# Substitutions in a minibinder against SarZ

The target is the HTH-type transcriptional regulator SarZ from Niallia.

Target sequence: MMQEGNTNYVIDDIIFSQKNLGFSRIIHDLDKVMFRYLTDRLDVLDISHIQALVIIYLMKNKEKDNYQKEIETTFGLTNPTLTVSIKSMEKKDLIIRKKSMKDGRYYNLNLTSKGESLYESCCDIYISIQKEFEKILSKEEEEKFREIAEKIMNHFKYL

Starting binder sequence: MSKAERGERHLRRLLEIMENPKLSSFVKSMAIKAMTAALIYSGKFDEESAEEFADALAELAESGEEEVREQARDMARELRRHWGLQ

Backbone model:
């Protein structure tokens, strides 16, 4: 791909141009449209992205006690972040906390019936993302994109 | 520094970035995303700071460059849902 000019023109294209086609712009724009797709649909359910993940986790782990720390570890969230989200869910009557019978310092997290009623919708939203990609990308294109993404992620992961 | 002072500084920084005519809408969009992520993930802010920031994002969503408006709208919604705000 040909560029004219010097380093200053490249910087202008990346930072100041509305027609910036640099790879960081592409990634930002992809993230933005994907996030909007997700949040537009979750907003109908009156929940955040994190709250949808909590609902899915608790439904898939319904047969056991579930503590906040496990969810934090699973999704790479800090305690304050997940606490705020759980408190919001309690206010919306989606989740309840019960003291653990084994250790009173820990609270077992359970969905209410209202919280459980959102599970299928949460799953459908995340599944629909993959279905939308399948409408516009061939299997070959998807696999190639995965290879490119892994190459990029590996390069920046260790900087 | 108190959480209230940190929140006030955070909001002031956002507005300074948005008012800078030399910055592209792309850079402003990235700033909105990054600064909202701090309110969700850092653990360093309180609910009042999150509410004030969400209100500022909602105002940014009503006027200005389309790219900035779209990002501000999306981030205001997520921030409000995360913190349980109206």
């Amino acid at each position: 791909m040909m560029q004219e000019g010097n380093t200053n023109y490249v910087i202008d294209d990346i930072i100041f141009s509305q027609k910036n086609l640099g790879f960081s712009r592409i990634i930002h724009d992809l993230d933005k449209v994907m996030f909007r797709y997700l949040t537009d649909r979750l907003d109908v359910l009156d929940i955040s992205h994190i709250q949808a993940l909590v609902i899915i986790y608790l439904m898939k782990n319904k047969e056991k006690d579930n503590y906040q720390k496990e969810i934090e570890t699973t999704f790479g969230l800090t305690n304050p972040t997940l606490t705020v989200s759980i408190k919001s869910m309690e206010k919306k009557d989606l989740i309840i906390r019960k003291k653990s019978m084994k250790d009173g310092r820990y609270y077992n997290l359970n969905l209410t019936s209202k919280g459980e009623s959102l599970y299928e919708s949460c799953c459908d939203i995340y599944i629909s993302i993959q279905k939308e990609f399948e409408k516009i990308l061939s299997k070959e294109e998807e696999e190639k994109f995965r290879e490119i993404a892994e190459k990029i992620m590996n390069h920046f992961k260790y900087l | 520094m108190s959480k209230a002072e940190r929140g006030e500084r955070h909001l002031r920084r956002l507005l300074e970035i948005m008012e800078n005519p030399k910055l592209s809408s792309f850079v402003k969009s990235m700033a909105i995303k990054a600064m909202t992520a701090a309110l969700i993930y850092s653990g360093k802010f309180d609910e009042e700071s999150a509410e004030e920031f969400a209100d500022a994002l909602a105002e940014l969503a009503e006027s200005g460059e389309e790219e900035v408006r779209e990002q501000a709208r999306d981030m205001a919604r997520e921030l409000r849902r995360h913190w349980g705000l109206q």

All structures here are generated by a model, and all effects on binding are predicted by scoring them rather than measured.

## Binder helices 2 and 4 and nearby loops

Design 1 changes tryptophan 83 to tyrosine, in binder helix 4, and is predicted to be neutral. Either ring packs against target Val84. The backbone of Tyr83 adds a hydrogen bond to target Lys91, and binder Tyr41 adds one to target His49, but neither yields a net gain. The starting sequence remains the best design so far.

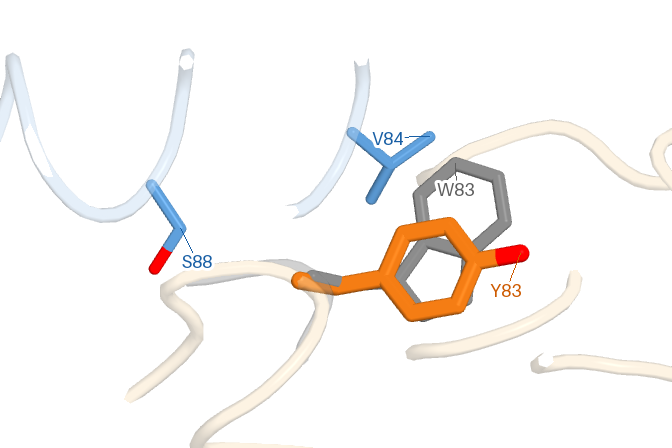
Tryptophan 83 to tyrosine near target Val84 and Ser88, with the old side chain in gray, the new one in orange and target residues in blue. Only one of the repeated predictions is pictured each time, with dashes for its possible hydrogen bonds; the discussion ignores those that don't recur across predictions.

Design 2 pairs lysine 33 to glutamate, in helix 2, with histidine 82 to phenylalanine, in helix 4, and is computed to be unfavorable. Binder Lys33 forms a salt bridge with target Asp31, while His82 rests against target Thr81, Val84 and Ser85. The variant cannot be placed reliably on the target. Glutamate might repel Asp31, and phenylalanine might suit the hydroxyl-bearing site poorly, but the two effects cannot be separated.

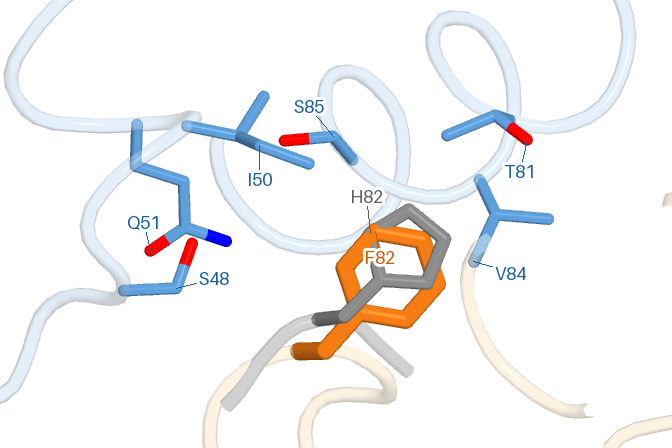
Histidine 82 to phenylalanine, with target Ser48, Ile50, Gln51, Thr81, Val84 and Ser85.

In design 3, valine 27 to isoleucine in helix 2 is expected to leave affinity about the same. Both branched side chains pack against target Ile15, so this hydrophobic contact appears to tolerate an extra carbon without profiting from it. The substitution is not kept.

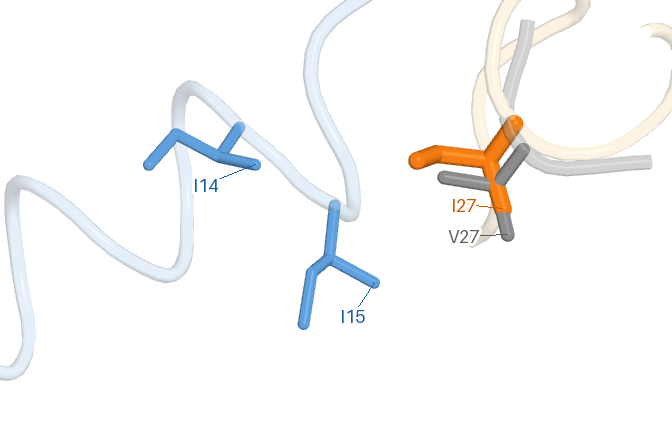
Valine 27 to isoleucine beside target Ile14 and Ile15.

Design 4 combines two loop substitutions, glycine 43 to histidine and glutamate 65 to valine, and is inferior by the score. Binder Gly43 only grazes target Pro80, as Glu65 does target Gln18, and the variant has no dependable binding mode. Such marginal contacts do not explain the result, although either substitution could alter the shape of its loop.

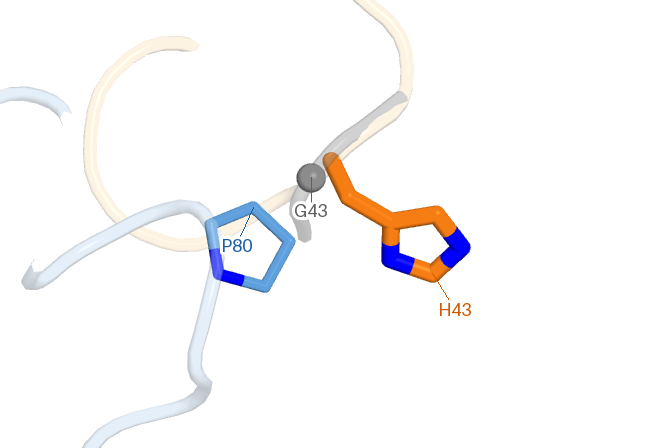
Glycine 43 to histidine near target Pro80.

## Around target Asp43, His49 and Phe16

Design 5, arginine 81 to asparagine in helix 4, is expected to enhance affinity. The arginine forms salt bridges with target Asp43 and Asp46. Asparagine gives these up but hydrogen-bonds to Asp43 and to the backbone of target Ile47, while still packing along target Asp46, Ile47 and Ser48. Its own backbone keeps the hydrogen bonds to target Gln51 and Ser88 and adds one to Lys92.

Nearby, binder Tyr41 and Glu78 gain hydrogen bonds to target His49, and the backbone of Trp83 gains one to target Lys91. A short amide may let this end of the helix seat better than a long charged side chain does, even beside acidic residues. This becomes the best design so far, and Asn81 is carried forward.

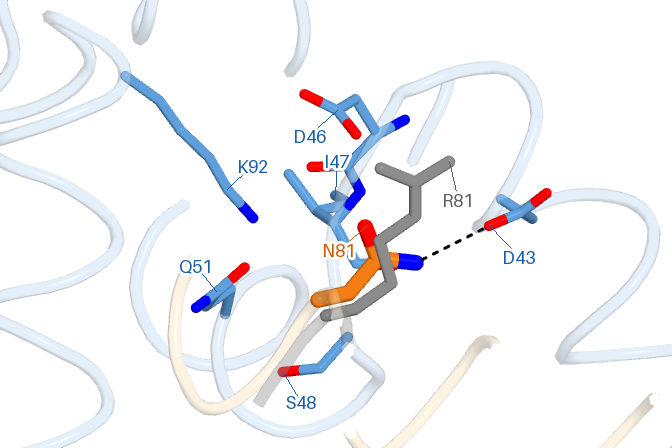
Arginine 81 to asparagine, with target Asp43, Asp46, Ile47, Ser48, Gln51 and Lys92.

Design 6 introduces isoleucine 40 to histidine, in helix 2, and glutamate 78 to tyrosine, in helix 4, and is predicted to be deleterious. His40 keeps the backbone hydrogen bond to target Thr81 and also packs against it. Tyr78 still touches target Phe35, Ser48 and His49, but loses the glutamate's contact with Thr39 and its hydrogen bonds to the side chain and backbone of His49. Binder Tyr41 also parts from target His49 and Ile50, and binder Ser24 from target Phe16. The lost hydrogen bonds are a plausible cause, though neither substitution is tested alone.

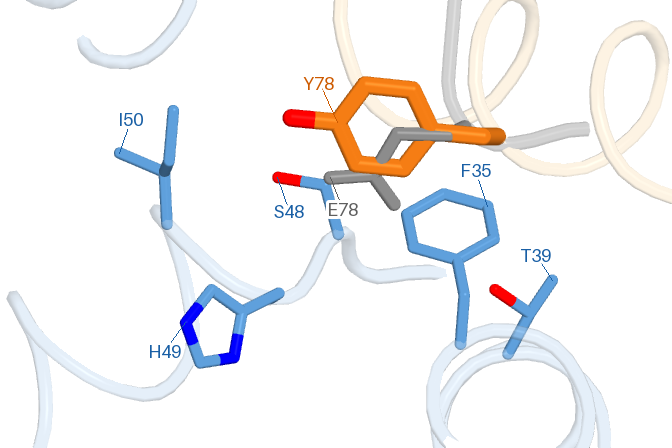
Glutamate 78 to tyrosine, with target Phe35, Thr39, Ser48, His49 and Ile50.

With lysine 22 to arginine, in the loop before helix 2, design 7 is level with the best design so far by the score. The lysine has no persistent partner, whereas arginine lies against target Phe16. This added contact seems to be worth little, and the lysine stays.

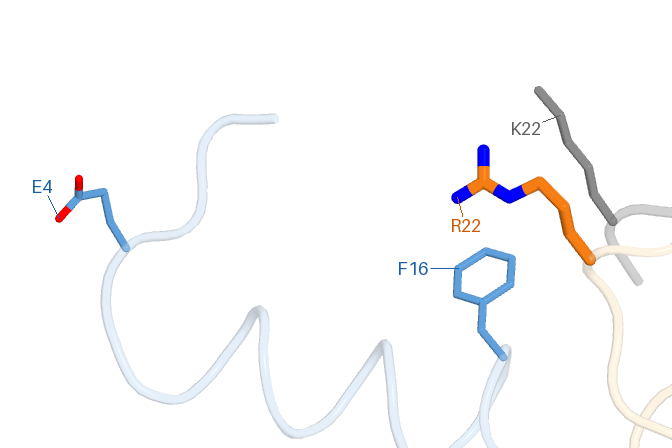
Lysine 22 to arginine, with target Glu4 and Phe16.

## The target helix from Ser24 to Asp43

Design 8 makes two substitutions in helix 4, glutamate 67 to tyrosine and arginine 73 to aspartate, and is far superior by the score. Glu67 forms salt bridges with target Arg25 and Lys32 but sits close to the like charge of Asp29. Tyr67 hydrogen-bonds to both Arg25 and Asp29, packs against Arg25 and Lys32, and bonds to Lys32 through its backbone. Arg73 pairs with target Asp40 but lies near the positive Arg36, whereas Asp73 forms a salt bridge with Arg36.

Each substitution thus removes a likely repulsion, although this design cannot apportion the gain. Elsewhere, binder Lys22 settles against target Phe16, and the backbones of binder Ser24 and Ser25 gain hydrogen bonds to target Ile15 and Gln18, respectively. The bonds from binder Tyr41 to target His49 and from Asn81 to the target Ile47 backbone disappear. Both substitutions join Asn81 in the new best design so far.

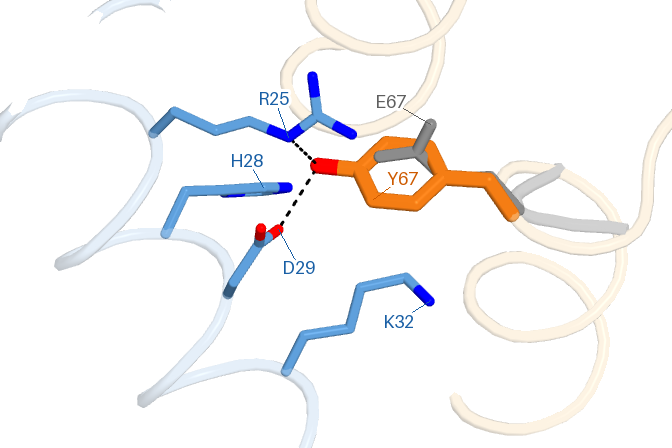
Glutamate 67 to tyrosine, with target Arg25, His28, Asp29 and Lys32.

Phenylalanine 26 to leucine, in helix 2, is expected to reduce affinity sharply in design 9. The phenylalanine ring packs against target Leu21, Ser24, Arg25 and His28, whereas leucine reaches only Arg25 and His28. The neighboring binder Ser25 also loses its side-chain hydrogen bond to target Gln18. Hydrophobicity alone is apparently not enough at a site that a broad, flat ring fills more completely.

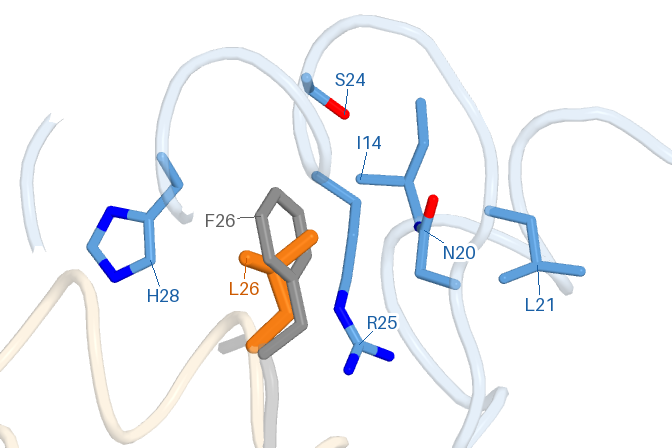
Phenylalanine 26 to leucine, with target Leu21, Ser24, Arg25 and His28.

Design 10 carries leucine 23 to phenylalanine, in the loop before helix 2, and arginine 77 to asparagine, in helix 4, and is computed to be highly unfavorable. No reliable complex emerges. Binder Leu23 only brushes target Ile15 and Gln18. Arg77, although near target Arg36, packs against Thr39 and Asp43 and forms salt bridges with Asp40 and Asp43. A short, neutral asparagine cannot make those salt bridges, but the bulkier residue 23 may also be responsible.

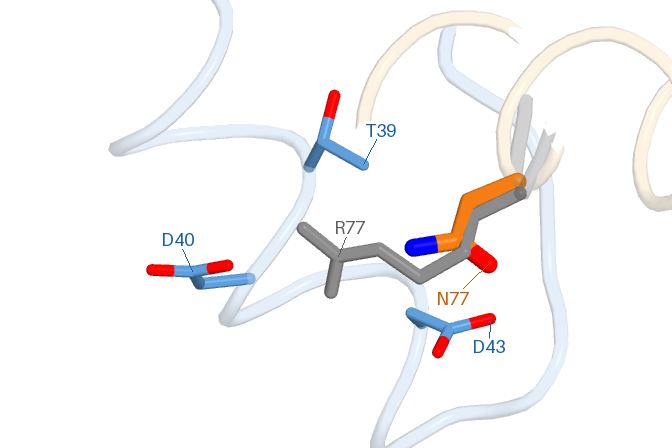
Arginine 77 to asparagine, overlaid on the earlier design's pose, with target Thr39, Asp40 and Asp43.

In design 11, serine 29 to alanine in helix 2 and aspartate 74 to serine in helix 4 are together predicted to be strongly deleterious. Binder Ser29 touches and hydrogen-bonds to target His28. Asp74 packs against target Phe35 and Arg36 and forms a salt bridge with the latter, despite the nearby Asp40. The variant's position on the target is uncertain. Losing the hydroxyl, the charge or both could account for the outcome.

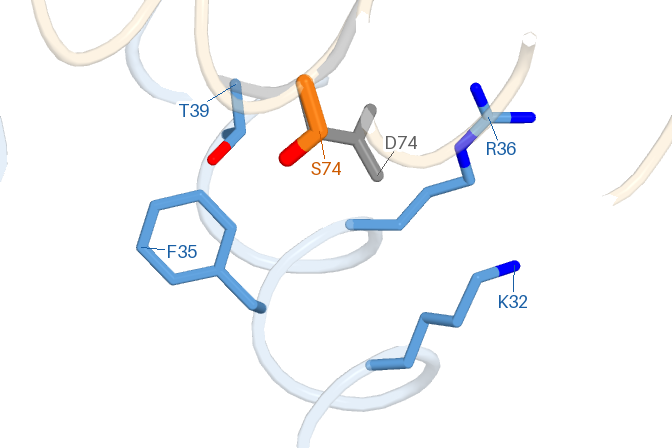
Aspartate 74 to serine, overlaid on the earlier design's pose, with target Lys32, Phe35, Arg36 and Thr39.

Design 12 changes tyrosine 67 to glutamate, restoring the starting residue while retaining Asp73, and is inferior by the score. Glutamate regains the salt bridge with target Arg25 and keeps the backbone bond to Lys32, but it again lies near Asp29 and lacks the ring's packing. Binder Phe26 also loses contact with target Ser24, and binder Ser29 no longer packs on target His28. This single substitution shows that Tyr67 itself contributes to the predicted gain, probably because a neutral, polar ring suits neighbors of both charges.

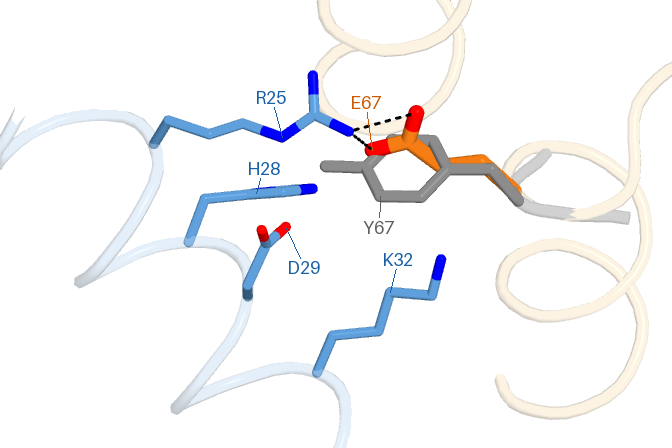
Tyrosine 67 to glutamate, with target Arg25, His28, Asp29 and Lys32.

## Binder helix 4 and the peripheral loops

Design 13, histidine 82 to arginine in helix 4, is computed to be very unfavorable. The histidine sits against target Thr81, Val84 and Ser85, and with arginine the binder finds no convincing placement. The site may need a compact, polar ring. That reading also fits design 2, although there phenylalanine comes with a second substitution.

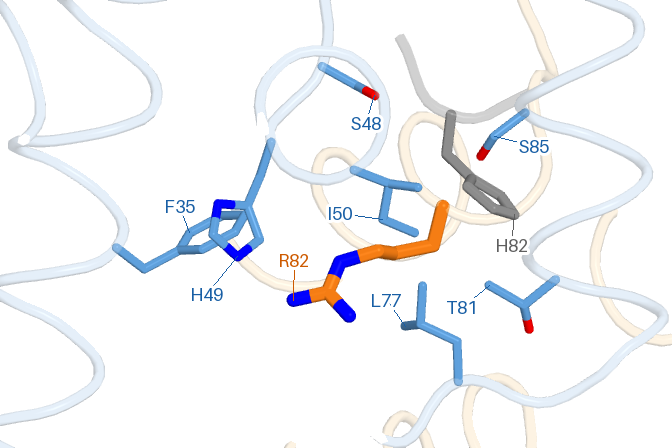
Histidine 82 to arginine, with target Ser48, His49, Ile50, Thr81 and Ser85.

Design 14 joins glutamine 71 to glutamate, in helix 4, with glycine 84 to leucine, just beyond that helix, and is expected to reduce affinity greatly. Binder Gln71 packs against target Lys32, and the Gly84 backbone hydrogen-bonds to target Ser88. The variant yields no trustworthy interface. Leucine could crowd the target or disfavor a backbone turn open to glycine, but the glutamate's share is unknown.

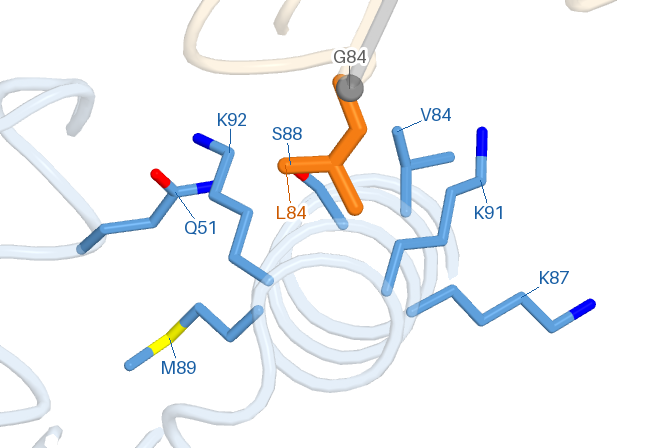
Glycine 84 to leucine, overlaid on the earlier design's pose, with target Gln51, Val84, Ser88, Lys91 and Lys92.

Lysine 22 to phenylalanine and glutamine 71 to aspartate make design 15 far inferior by the score. The original residues pack against target Phe16 and Lys32, respectively, and the new contacts cannot be assigned with confidence. Designs 14 and 15 both place an acid at position 71, which might be poorly tolerated beside binder Glu70 and Asp74. Neither design isolates that substitution.

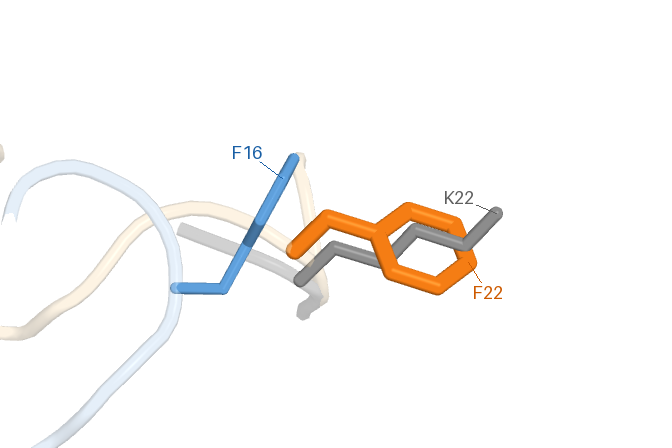
Lysine 22 to phenylalanine, overlaid on the earlier design's pose, beside target Phe16.

In design 16, glutamate 70 to tyrosine in helix 4 is predicted to be severely deleterious. The glutamate forms a salt bridge with target Lys32, packs against Arg36 and hydrogen-bonds to it through the backbone. Tyrosine preserves only the packing. Unlike position 67, this position contacts only basic residues, so a negative charge probably serves it better than a ring.

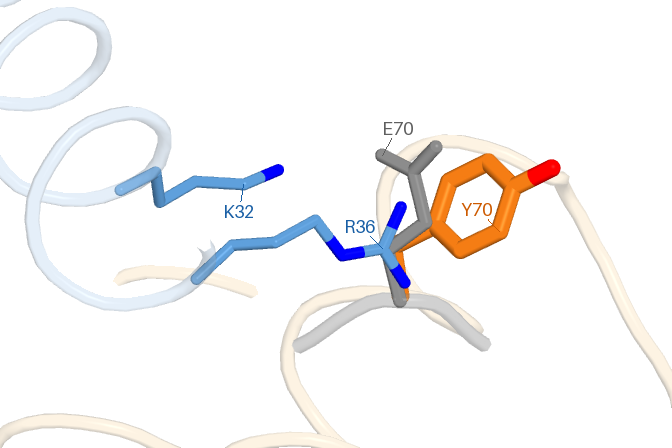
Glutamate 70 to tyrosine, with target Lys32 and Arg36.

## The resulting interface

Design 8 is the best overall, carrying glutamate 67 to tyrosine, arginine 73 to aspartate and arginine 81 to asparagine. It is far superior to the start by the score, and its interface is modelled with confidence.

Final binder sequence: MSKAERGERHLRRLLEIMENPKLSSFVKSMAIKAMTAALIYSGKFDEESAEEFADALAELAESGEEYVREQADDMARELRNHWGLQ

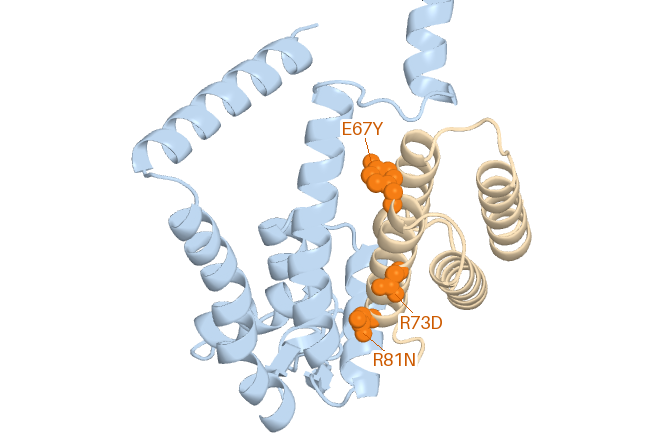
The whole final complex, with the target in pale blue, the binder in pale orange and the side chains that differ from the start as orange spheres.

The predictions favor a binder whose helix 4 follows the target's changing charge. Single substitutions support a polar aromatic at position 67, among target Arg25, Asp29 and Lys32, and an acid at 70, facing Lys32 and Arg36. They also support a short amide at 81, along target Asp43 and Asp46 to Ser48, and histidine at 82, against Thr81, Val84 and Ser85. In helix 2, they favor phenylalanine at 26, spanning target Leu21, Ser24, Arg25 and His28.

Paired substitutions give weaker support for binder Asp73 and Asp74 at target Arg36, Arg77 at Asp40 and Asp43, Glu78 at His49, Ser29 at His28 and Lys33 at Asp31. The same caution applies to keeping binder Gln71 and Gly84. Positions 22, 27 and 83 accept the conservative substitutions tried, without predicted gain. The predictions argue against glutamate beside target Asp29, arginine at 81 or 82, leucine in place of the ring at 26, and tyrosine in place of the charge at 70.